A glycine, the only residue of the site without a side chain, sits in a short loop between two helices of the target, a tail assembly chaperone from an unclassified Caudoviricetes phage. The binder is an antibody Fv. Its structures and binding changes are all computed predictions, not experimental observations.

Target sequence: MANKRTEVAENTMDSGIGEFMVGGKPRTLKFTAAARYRLFLNIPQDEIQNYIASESFKITALSLLLYGKEYVGKTVDEVLERFEDDELMDTEMEIIVGWVRQRTINFMLKEAEEVSKMLEQVMPRATELNNTLIGSQDSISKK

Starting design: VH: QVQLQQSGPELEKPGASVKISCKASGYTLTFGQMNWVKQSHGKSLEWIGLINSYLDHISYNQKFRGKATLTVDKSSSTAYMDLLSLTSEDSAVYFCARFPTVLVREDYWGSGTPVTVSS VL: DIELTQSPAIMSASPGEKVTMTCSASSSVRSIHWYQQKSGTSPKRWIYDTSNLDSGVPGRFSGSGSGNSYSLTISSVEAEDDATYYCQQQTSDGATFGSGTKVEIK

In silico complex, binder last:
Amino acid sequence: MANKRTEVAENTMDSGIGEFMVGGKPRTLKFTAAARYRLFLNIPQDEIQNYIASESFKITALSLLLYGKEYVGKTVDEVLERFEDDELMDTEMEIIVGWVRQRTINFMLKEAEEVSKMLEQVMPRATELNNTLIGSQDSISKK
Amino acid sequence: QVQLQQSGPELEKPGASVKISCKASGYTLTFGQMNWVKQSHGKSLEWIGLINSYLDHISYNQKFRGKATLTVDKSSSTAYMDLLSLTSEDSAVYFCARFPTVLVREDYWGSGTPVTVSS
Amino acid sequence: DIELTQSPAIMSASPGEKVTMTCSASSSVRSIHWYQQKSGTSPKRWIYDTSNLDSGVPGRFSGSGSGNSYSLTISSVEAEDDATYYCQQQTSDGATFGSGTKVEIK
């Protein structure tokens, strides 16, 4: 029995597109590379872990995904007023933010894996070059 | 840490123009808003306007329309305010300040630029 | 446009006294911020979103209010609290400052 739910959910999470309830109404949300870039734009690297767990992350993520880049330039009060106007429920926020967090963590893990792979490709070549240089030095400095 | 470095004191004649700079360091100015505030000697703070380079948005206090012009140079992370047709009523300390938005939650102020207009 | 009226304009207090100042908005606002400014310096945000103390602000400070009526209280003033306090309201399109309350500590 093929797991249709698993395939759809995994495909949706991979594509950065998800279906959510917002104010009790269905909405399609897109977590694009541009949205991810904006979400971390002013966050120092040593604060990223704390930020992802923070209320600031939650508000910024919801603002970007529900309302677009314009709303992260507004005040927190203006965004909270918009949440109230749209009747956005705590449970709906938790689901959307959880999805954003999971995709963010998955992206960070994938980037770390790609960097590690690139370093492994470079390290053998750097080792070969170093061995060649060491060999040349041994020939020069012997004796 | 974000710092806002303002240009130094200005002494000008009536009718002249002056350009005050505010250089942001620590973060790029492209992704935040910059406010300008006037404080005349012995008086309260007056908001002049803002420029939000993230939204490409400028808003002025109506009192300062035609008096102040706000610009940014994104490459140098510097915001500017031009004050036109100076009079003695423009003598004040002018602050740049970054007020919080969803994107940038911290409140930062420059040290102020004194402008003196005298004949 | 929102107007912010602060009262009193000036007050004197001795160390240890409780002081309260008010900020009245011309129309209802969601929150108010408070700034402390000492002579010759830039204003420094002191209380944000009505009641949250900014970093490094002593616990003797508190803020409260809603709608168009807000207050800042110092439970037991100290010499270092000698300053002018401004309330402020902002949106993404503008800001307004109150007229200020000068607190003089004897």
């Amino acid at each position: 029995m093929a797991n249709k739910r698993t395939e759809v959910a995994e495909n949706t999470m991979d594509s950065g597109i998800g279906e959510f309830m917002v104010g009790g109404k269905p909405r399609t949300l897109k977590f694009t590379a541009a949205a991810r870039y904006r979400l971390f734009l002013n966050i120092p690297q040593d604060e990223i872990q704390n930020y992802i767990a923070s209320e600031s992350f939650k508000i910024t993520a919801l603002s970007l995904l529900l309302y677009g880049k314009e709303y992260v330039g507004k005040t927190v009060d203006e965004v909270l007023e918009r949440f109230e106007d749209d009747e956005l429920m705590d449970t709906e926020m938790e689901i959307i933010v959880g999805w954003v967090r999971q995709r963010t963590i998955n992206f960070m893990l994938k980037e770390a894996e790609e960097v590690s792979k690139m370093l492994e490709q470079v390290m053998p070549r750097a080792t070969e070059l170093n061995n060649t240089l060491i060999g040349s030095q041994d020939s020069i400095s012997k004796k | 840490q974000v710092q806002l470095q303002q240009s130094g004191p200005e002494l000008e004649k009536p009718g002249a123009s002056v350009k005050i700079s505010c250089k942001a360091s620590g973060y790029t100015l492209t992704f935040g808003q910059m406010n300008w505030v006037k404080q005349s000697h012995g008086k309260s703070l007056e908001w002049i306007g803002l420029i939000n380079s993230y939204l490409d948005h400028i808003s002025y206090n109506q009192k300062f329309r035609g008096k102040a012009t706000l610009t940014v140079d994104k490459s140098s992370s510097t915001a500017y305010m031009d004050l036109l047709s100076l009079t003695s009523e423009d003598s004040a300390v002018y602050f740049c300040a970054r007020f919080p938005t969803v994107l940038v939650r911290e409140d930062y102020w420059g040290s102020g630029t004194p402008v003196t207009v005298s004949s | 446009d929102i107007e912010l009226t602060q009262s009193p304009a000036i007050m004197s207090a001795s160390p240890g006294e409780k002081v309260t100042m008010t900020c009245s908005a011309s129309s209802s606002v969601r929150s108010i911020h408070w700034y402390q400014q000492k002579s010759g310096t830039s204003p420094k945000r002191w209380i944000y979103d009505t009641s949250n103390l900014d970093s490094g602000v002593p616990g003797r400070f508190s803020g409260s209010g809603s709608g168009n009526s807000y207050s800042l209280t110092i439970s037991s003033v100290e010499a270092e609290d000698d300053a002018t306090y401004y309330c402020q309201q902002q949106t993404s399109d503008g800001a307004t400052f109150g007229s200020g309350t000068k607190v003089e500590i004897k």

Numbering is sequential along each chain, not by an antibody scheme. HC and LC mark the binder's heavy and light chains, and unprefixed residues are the target's. Initially, CDR-H3 lies against the loop around G73, the other heavy-chain loops reach R38, L41 and K69, and the light chain meets D77 and E78.

## Mutant 1

HC Y54R/P100T/V102A is combined with LC S31P. In CDR-H3, HC V102 nestles among I59, T60, V72, V76 and V79, and HC P100 grazes T75. HC Y54 hydrogen-bonds to R38, and LC S31 to D77. Carrying these mutations, the binder is predicted to bind far worse than the starting design. No reliable pose emerges. Alanine may underfill the largely nonpolar pocket, although arginine facing R38 or the loss of the serine hydroxyl could also contribute.

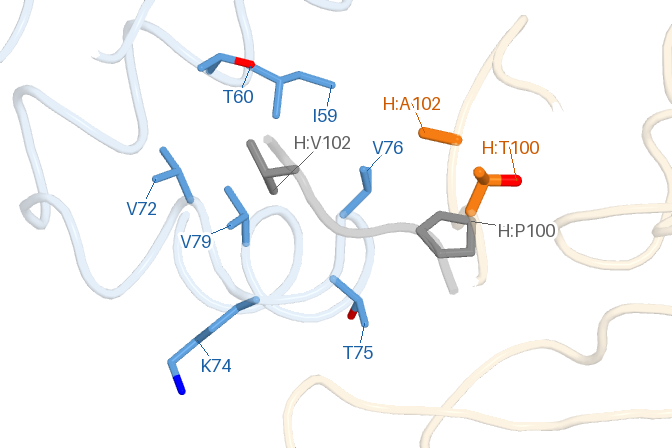
HC V102A/P100T laid onto the earlier pose near I59, T75 and V79, with old side chains gray, new ones orange and target residues blue. These views use one predicted model apiece and draw its polar contacts as dashes; the text follows the consensus of the predictions, so the two can differ.

## Mutant 2

HC G32D/R105K changes a CDR-H1 glycine without steady contacts and a CDR-H3 arginine that hydrogen-bonds to S56 and rests on V76. The computed verdict is inconsequential, so the working design stands. HC K105 lies against S56 and bonds to T60, suggesting that one long, positive donor can replace another here.

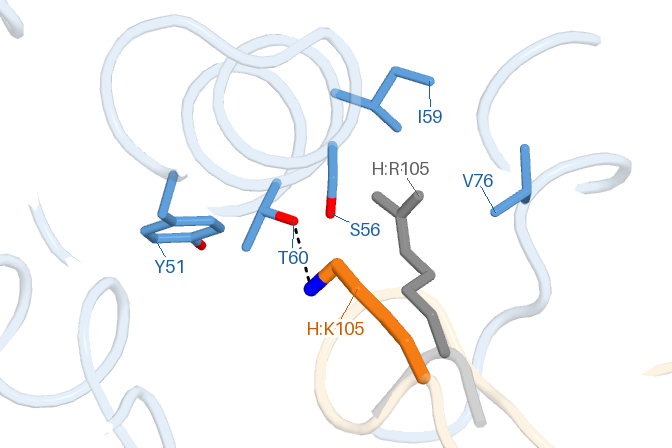
HC R105K beside S56, T60 and V76.

## Mutant 3

HC V102T alters the pocket valine, while LC R30G removes a CDR-L1 side chain that touches D77 and forms a salt bridge with E84. The mutant's modelled affinity appears far lower than the working design's. Its placement is uncertain. Threonine has nearly valine's shape, so burying its hydroxyl may be costly, but the missing salt bridge is another candidate.

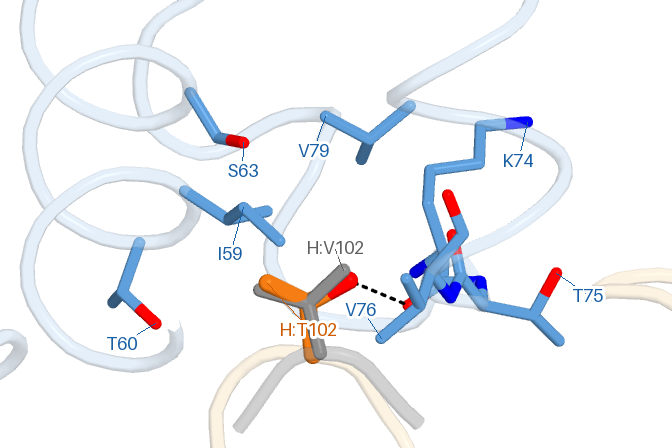
HC V102T among I59, T60, V76 and V79.

## Mutant 4

HC Y27W/N52S/V102L accompanies LC T91S. Besides the pocket valine, these replace HC Y27, which rests on N42 and P44, and the marginal contacts of HC N52 with G73 and LC T91 with T75 and E78. The set is expected to leave the antibody binding far less tightly. No dependable pose shows why, though leucine may be too large for the pocket.

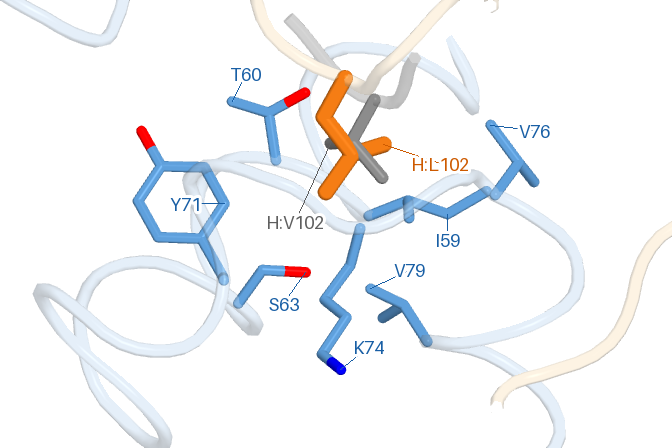
HC V102L near I59, S63, Y71 and V79.

## Mutant 5

HC Y27V/T101R shrinks the CDR-H1 tyrosine beside N42 and P44 and enlarges the CDR-H3 threonine lying on G73. With this pair, predicted binding is far worse than the working design's. The complex cannot be placed confidently. A glycine permits close approach, which perhaps leaves no room for arginine.

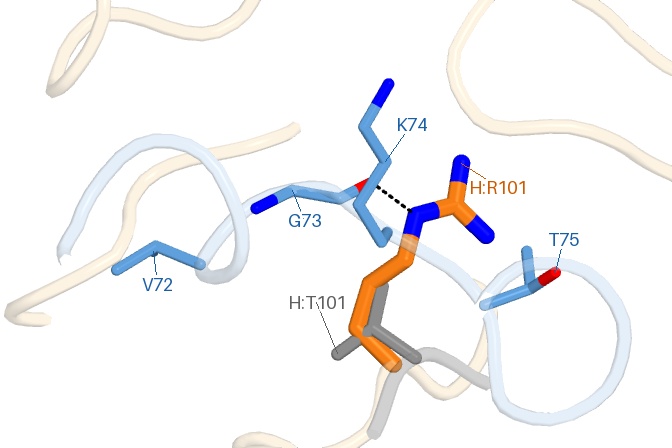
HC T101R at the loop from V72 to T75.

## Mutant 6

HC R105N and LC R30Y replace the arginines that engage S56 and E84, respectively. The prediction is strongly detrimental. LC Y30 spreads over D77, L80 and E81 and hydrogen-bonds to E84, but HC N105 scarcely reaches S56 or V76, and HC Y54 loses its bond to R38. The added packing apparently cannot offset the lost reach and positive charge.

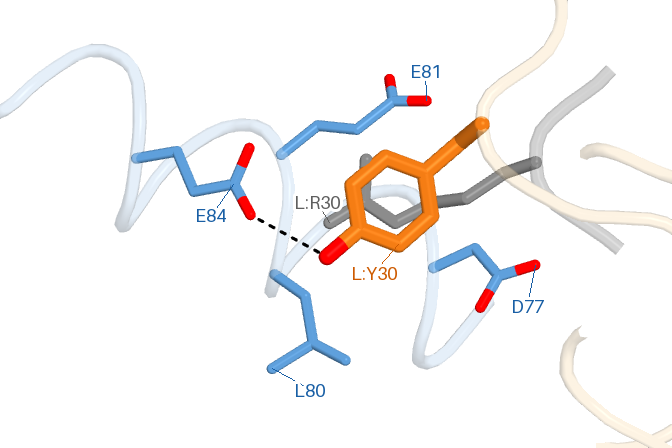
LC R30Y against D77, L80, E81 and E84.

## Mutant 7

HC Y27F/F31Q joins LC R30K/S92D. The heavy-chain rings cover N42, P44 and L41, LC R30 pairs with E84, and LC S92 in CDR-L3 hydrogen-bonds to E78. Computed affinity falls far below that of the working design. With no trustworthy pose, repulsion between the aspartate and E78 and poorer nonpolar contact with L41 remain conjectures.

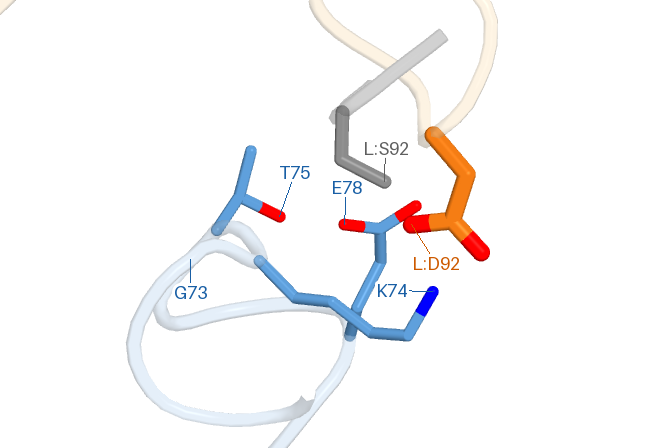
LC S92D laid onto the earlier pose beside K74 and E78.

## Mutant 8

HC Y54E comes with LC I32L. The CDR-H2 tyrosine bonds to R38 and the K69 backbone, whereas the CDR-L1 isoleucine has no steady target contact. The pair is predicted to leave the antibody binding more tightly, and it enters the working design. HC E54 forms a salt bridge with R38 while still lying against K69 and V72. An acid plausibly suits these basic neighbours, although an indirect effect of LC L32 cannot be excluded.

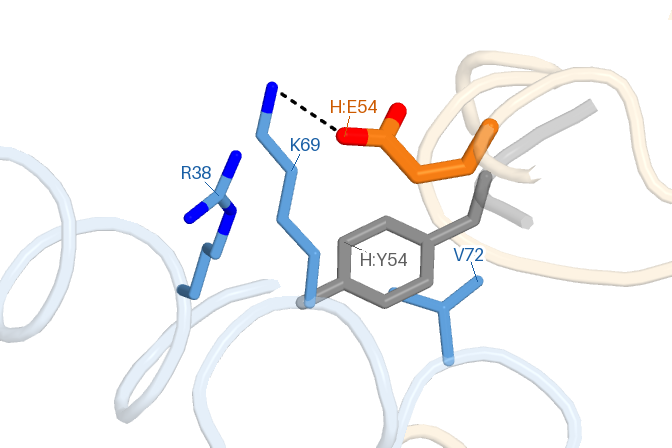
HC Y54E near R38, K69 and V72, with the old binder laid onto the new pose.

## Mutant 9

HC R105H and LC R30I replace one arginine now bonded to S56 and T60 and another now paired with E81. Carrying both mutations, the binder is modelled as binding far worse than the working design. No pose is convincing, but removing positive charge near an acidic helix and shortening a hydrogen-bond donor could each hurt.

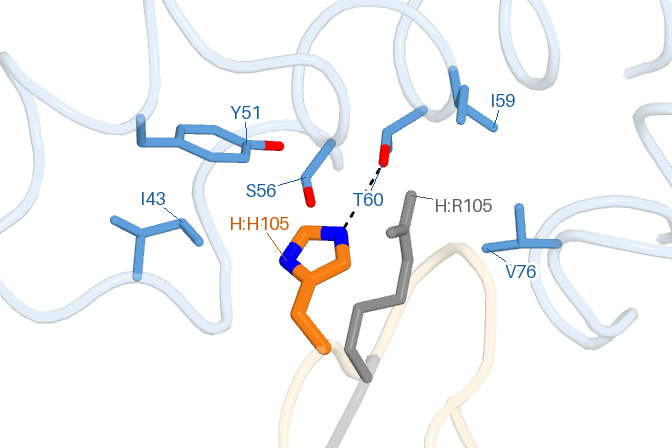
HC R105H near Y51, S56 and T60.

## Mutant 10

HC F31Y/R105Q changes the CDR-H1 phenylalanine lying on Y37, R38 and L41, and the arginine bonded to S56 and T60. The computed verdict is a large loss. HC Y31 has no steady contact, and HC Q105 bonds to S56 but no longer to T60. The added hydroxyl may displace the ring, and a neutral amide may substitute poorly for arginine.

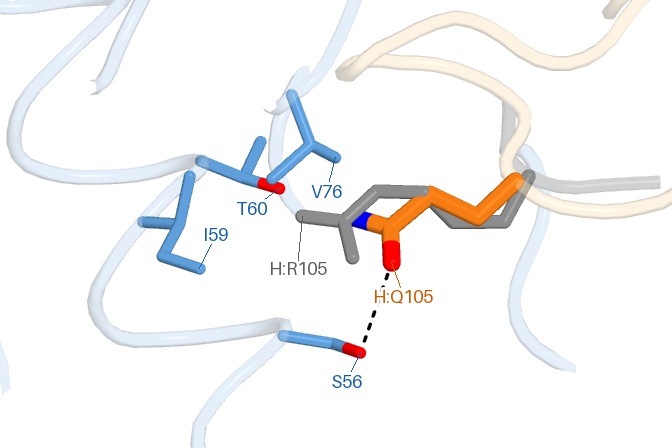
HC R105Q beside S56, T60 and V76.

## Mutant 11

HC S53A/R105K is combined with LC R30K/Q90Y. HC S53 in CDR-H2 has no steady contact, HC R105 bonds to S56 and T60, LC R30 pairs with E81, and LC Q90 in CDR-L3 touches T75. Predicted affinity comes out higher, and this becomes the working design. HC K105 meets Y51 and bonds to T60, LC Y90 covers T75, and HC V102 regains contact with T60, while LC K30 only brushes D77 and E81. Better packing around T60 and T75 may explain the gain, but no single mutation can be credited.

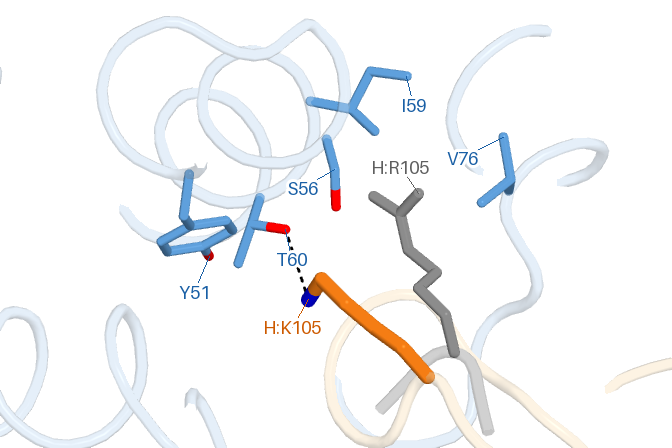
HC R105K among Y51, S56 and T60.

## Mutant 12

HC G32D/D107S alters a glycine that now grazes V72 and a CDR-H3 aspartate without steady contact. The pair is expected to leave binding about as tight as before and is not retained. HC D32 likewise only skims V72. The salt bridge from HC E54 to R38 disappears, suggesting that it is dispensable in this background.

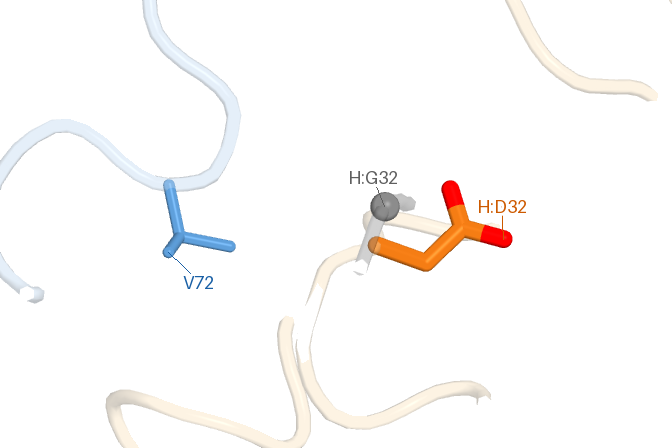
HC G32D beside V72.

## Mutant 13

HC V102D and LC S31G replace the valine seated against I59, T60 and V79 and the CDR-L1 serine bonded to D77. So mutated, the binder is predicted to bind far worse than the working design. It adopts a different pose, with HC D102 at R27 and T28 and LC G31 making no steady contact. The cost of burying a charge probably disfavours the original arrangement, as may the lost bond to D77.

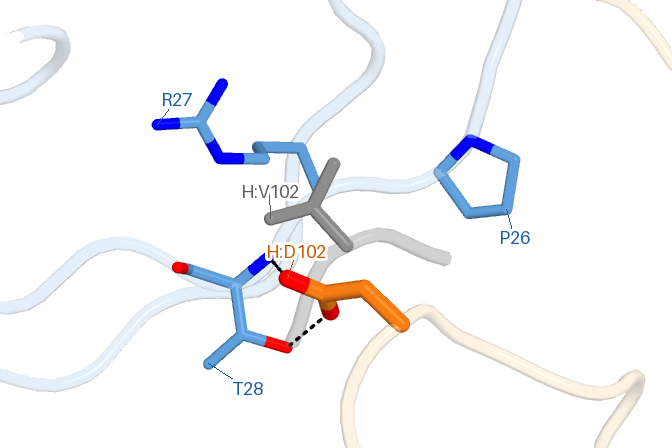
HC V102D near P26, R27 and T28, with the old binder laid onto the new pose.

## Mutant 14

HC Y27E/L55W/L103S/K105R spans all the heavy-chain CDRs. HC Y27 now lacks steady contact, HC L55 lies on K69 and E70, HC L103 on R38 and V72, and HC K105 engages Y51 and T60. The modelled effect is detrimental. Tryptophan keeps only E70, serine keeps only V72, and arginine trades Y51 for S56 while still bonding to T60. Losing the leucines' packing is a plausible cause.

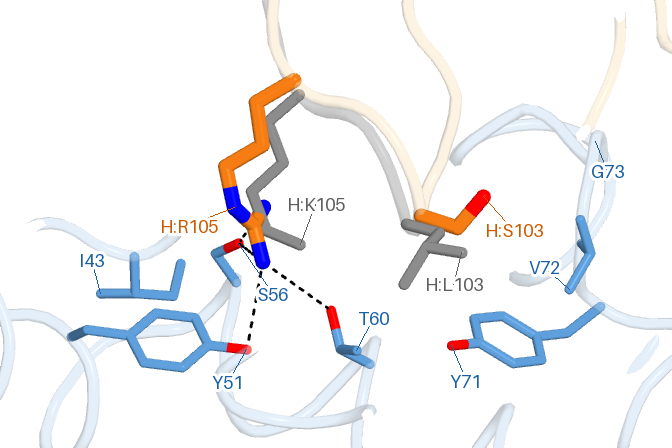
HC K105R/L103S near Y51, S56, T60 and V72.

## Mutant 15

HC T28P/G32D changes two CDR-H1 residues, a threonine without steady contact and the glycine grazing V72. Computed affinity is higher than the working design's, and both mutations are kept. HC P28 makes no steady contact and HC D32 only brushes V72 and G73. HC Y27 gains L41, while HC E54 loses its salt bridge and HC L103 leaves V72. These contacts do not readily explain the gain. Because earlier mutants containing HC G32D are neutral, proline may help by stiffening the loop, alone or with the aspartate.

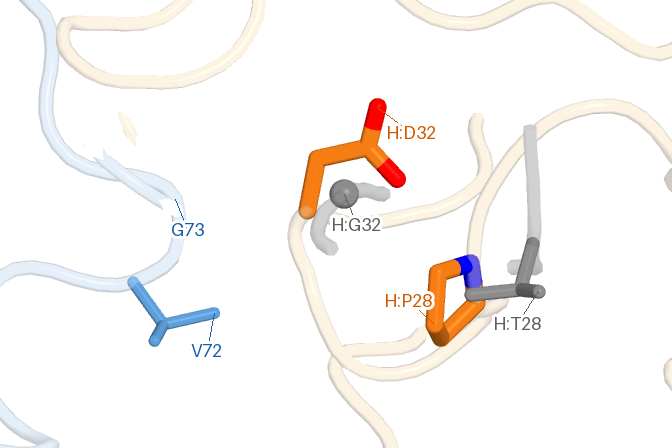
HC T28P/G32D with V72 and G73.

## The resulting design

Mutant 15 is the best overall, with predicted binding far better than at the start. It carries HC T28P/G32D/S53A/Y54E/R105K and LC R30K/I32L/Q90Y.

Final design: VH: QVQLQQSGPELEKPGASVKISCKASGYPLTFDQMNWVKQSHGKSLEWIGLINAELDHISYNQKFRGKATLTVDKSSSTAYMDLLSLTSEDSAVYFCARFPTVLVKEDYWGSGTPVTVSS VL: DIELTQSPAIMSASPGEKVTMTCSASSSVKSLHWYQQKSGTSPKRWIYDTSNLDSGVPGRFSGSGSGNSYSLTISSVEAEDDATYYCQQYTSDGATFGSGTKVEIK

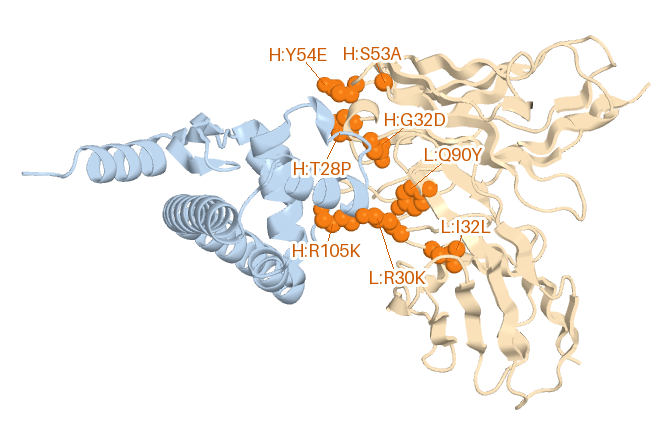
The final complex, with the target pale blue, the binder pale orange and side chains that differ from the start as orange spheres.

The predictions favor a CDR-H3 that seats a valine, HC V102, among I59, T60, V76 and V79, with its backbone bonded to that of K74. Around it, they favor a compact HC T101 over G73, nonpolar HC F31 and HC L103 against R38 and L41, and a long cation such as HC K105 reaching T60. Near K69, an acid at HC 54 and leucine at HC 55 appear suitable. The preferred light chain offers serine hydroxyls at LC 31 and LC 92 to D77 and E78, a basic residue at LC 30 to the same acidic helix, and tyrosine at LC 90 to T75.

Because the mutations come in groups, individual cautions remain inferences. Still, every mutant that makes HC V102 smaller, larger, polar or charged is predicted to bind far worse, as is every one that removes the charge at HC 105 or LC 30. Bulk over G73 and an acid facing E78 also seem best avoided.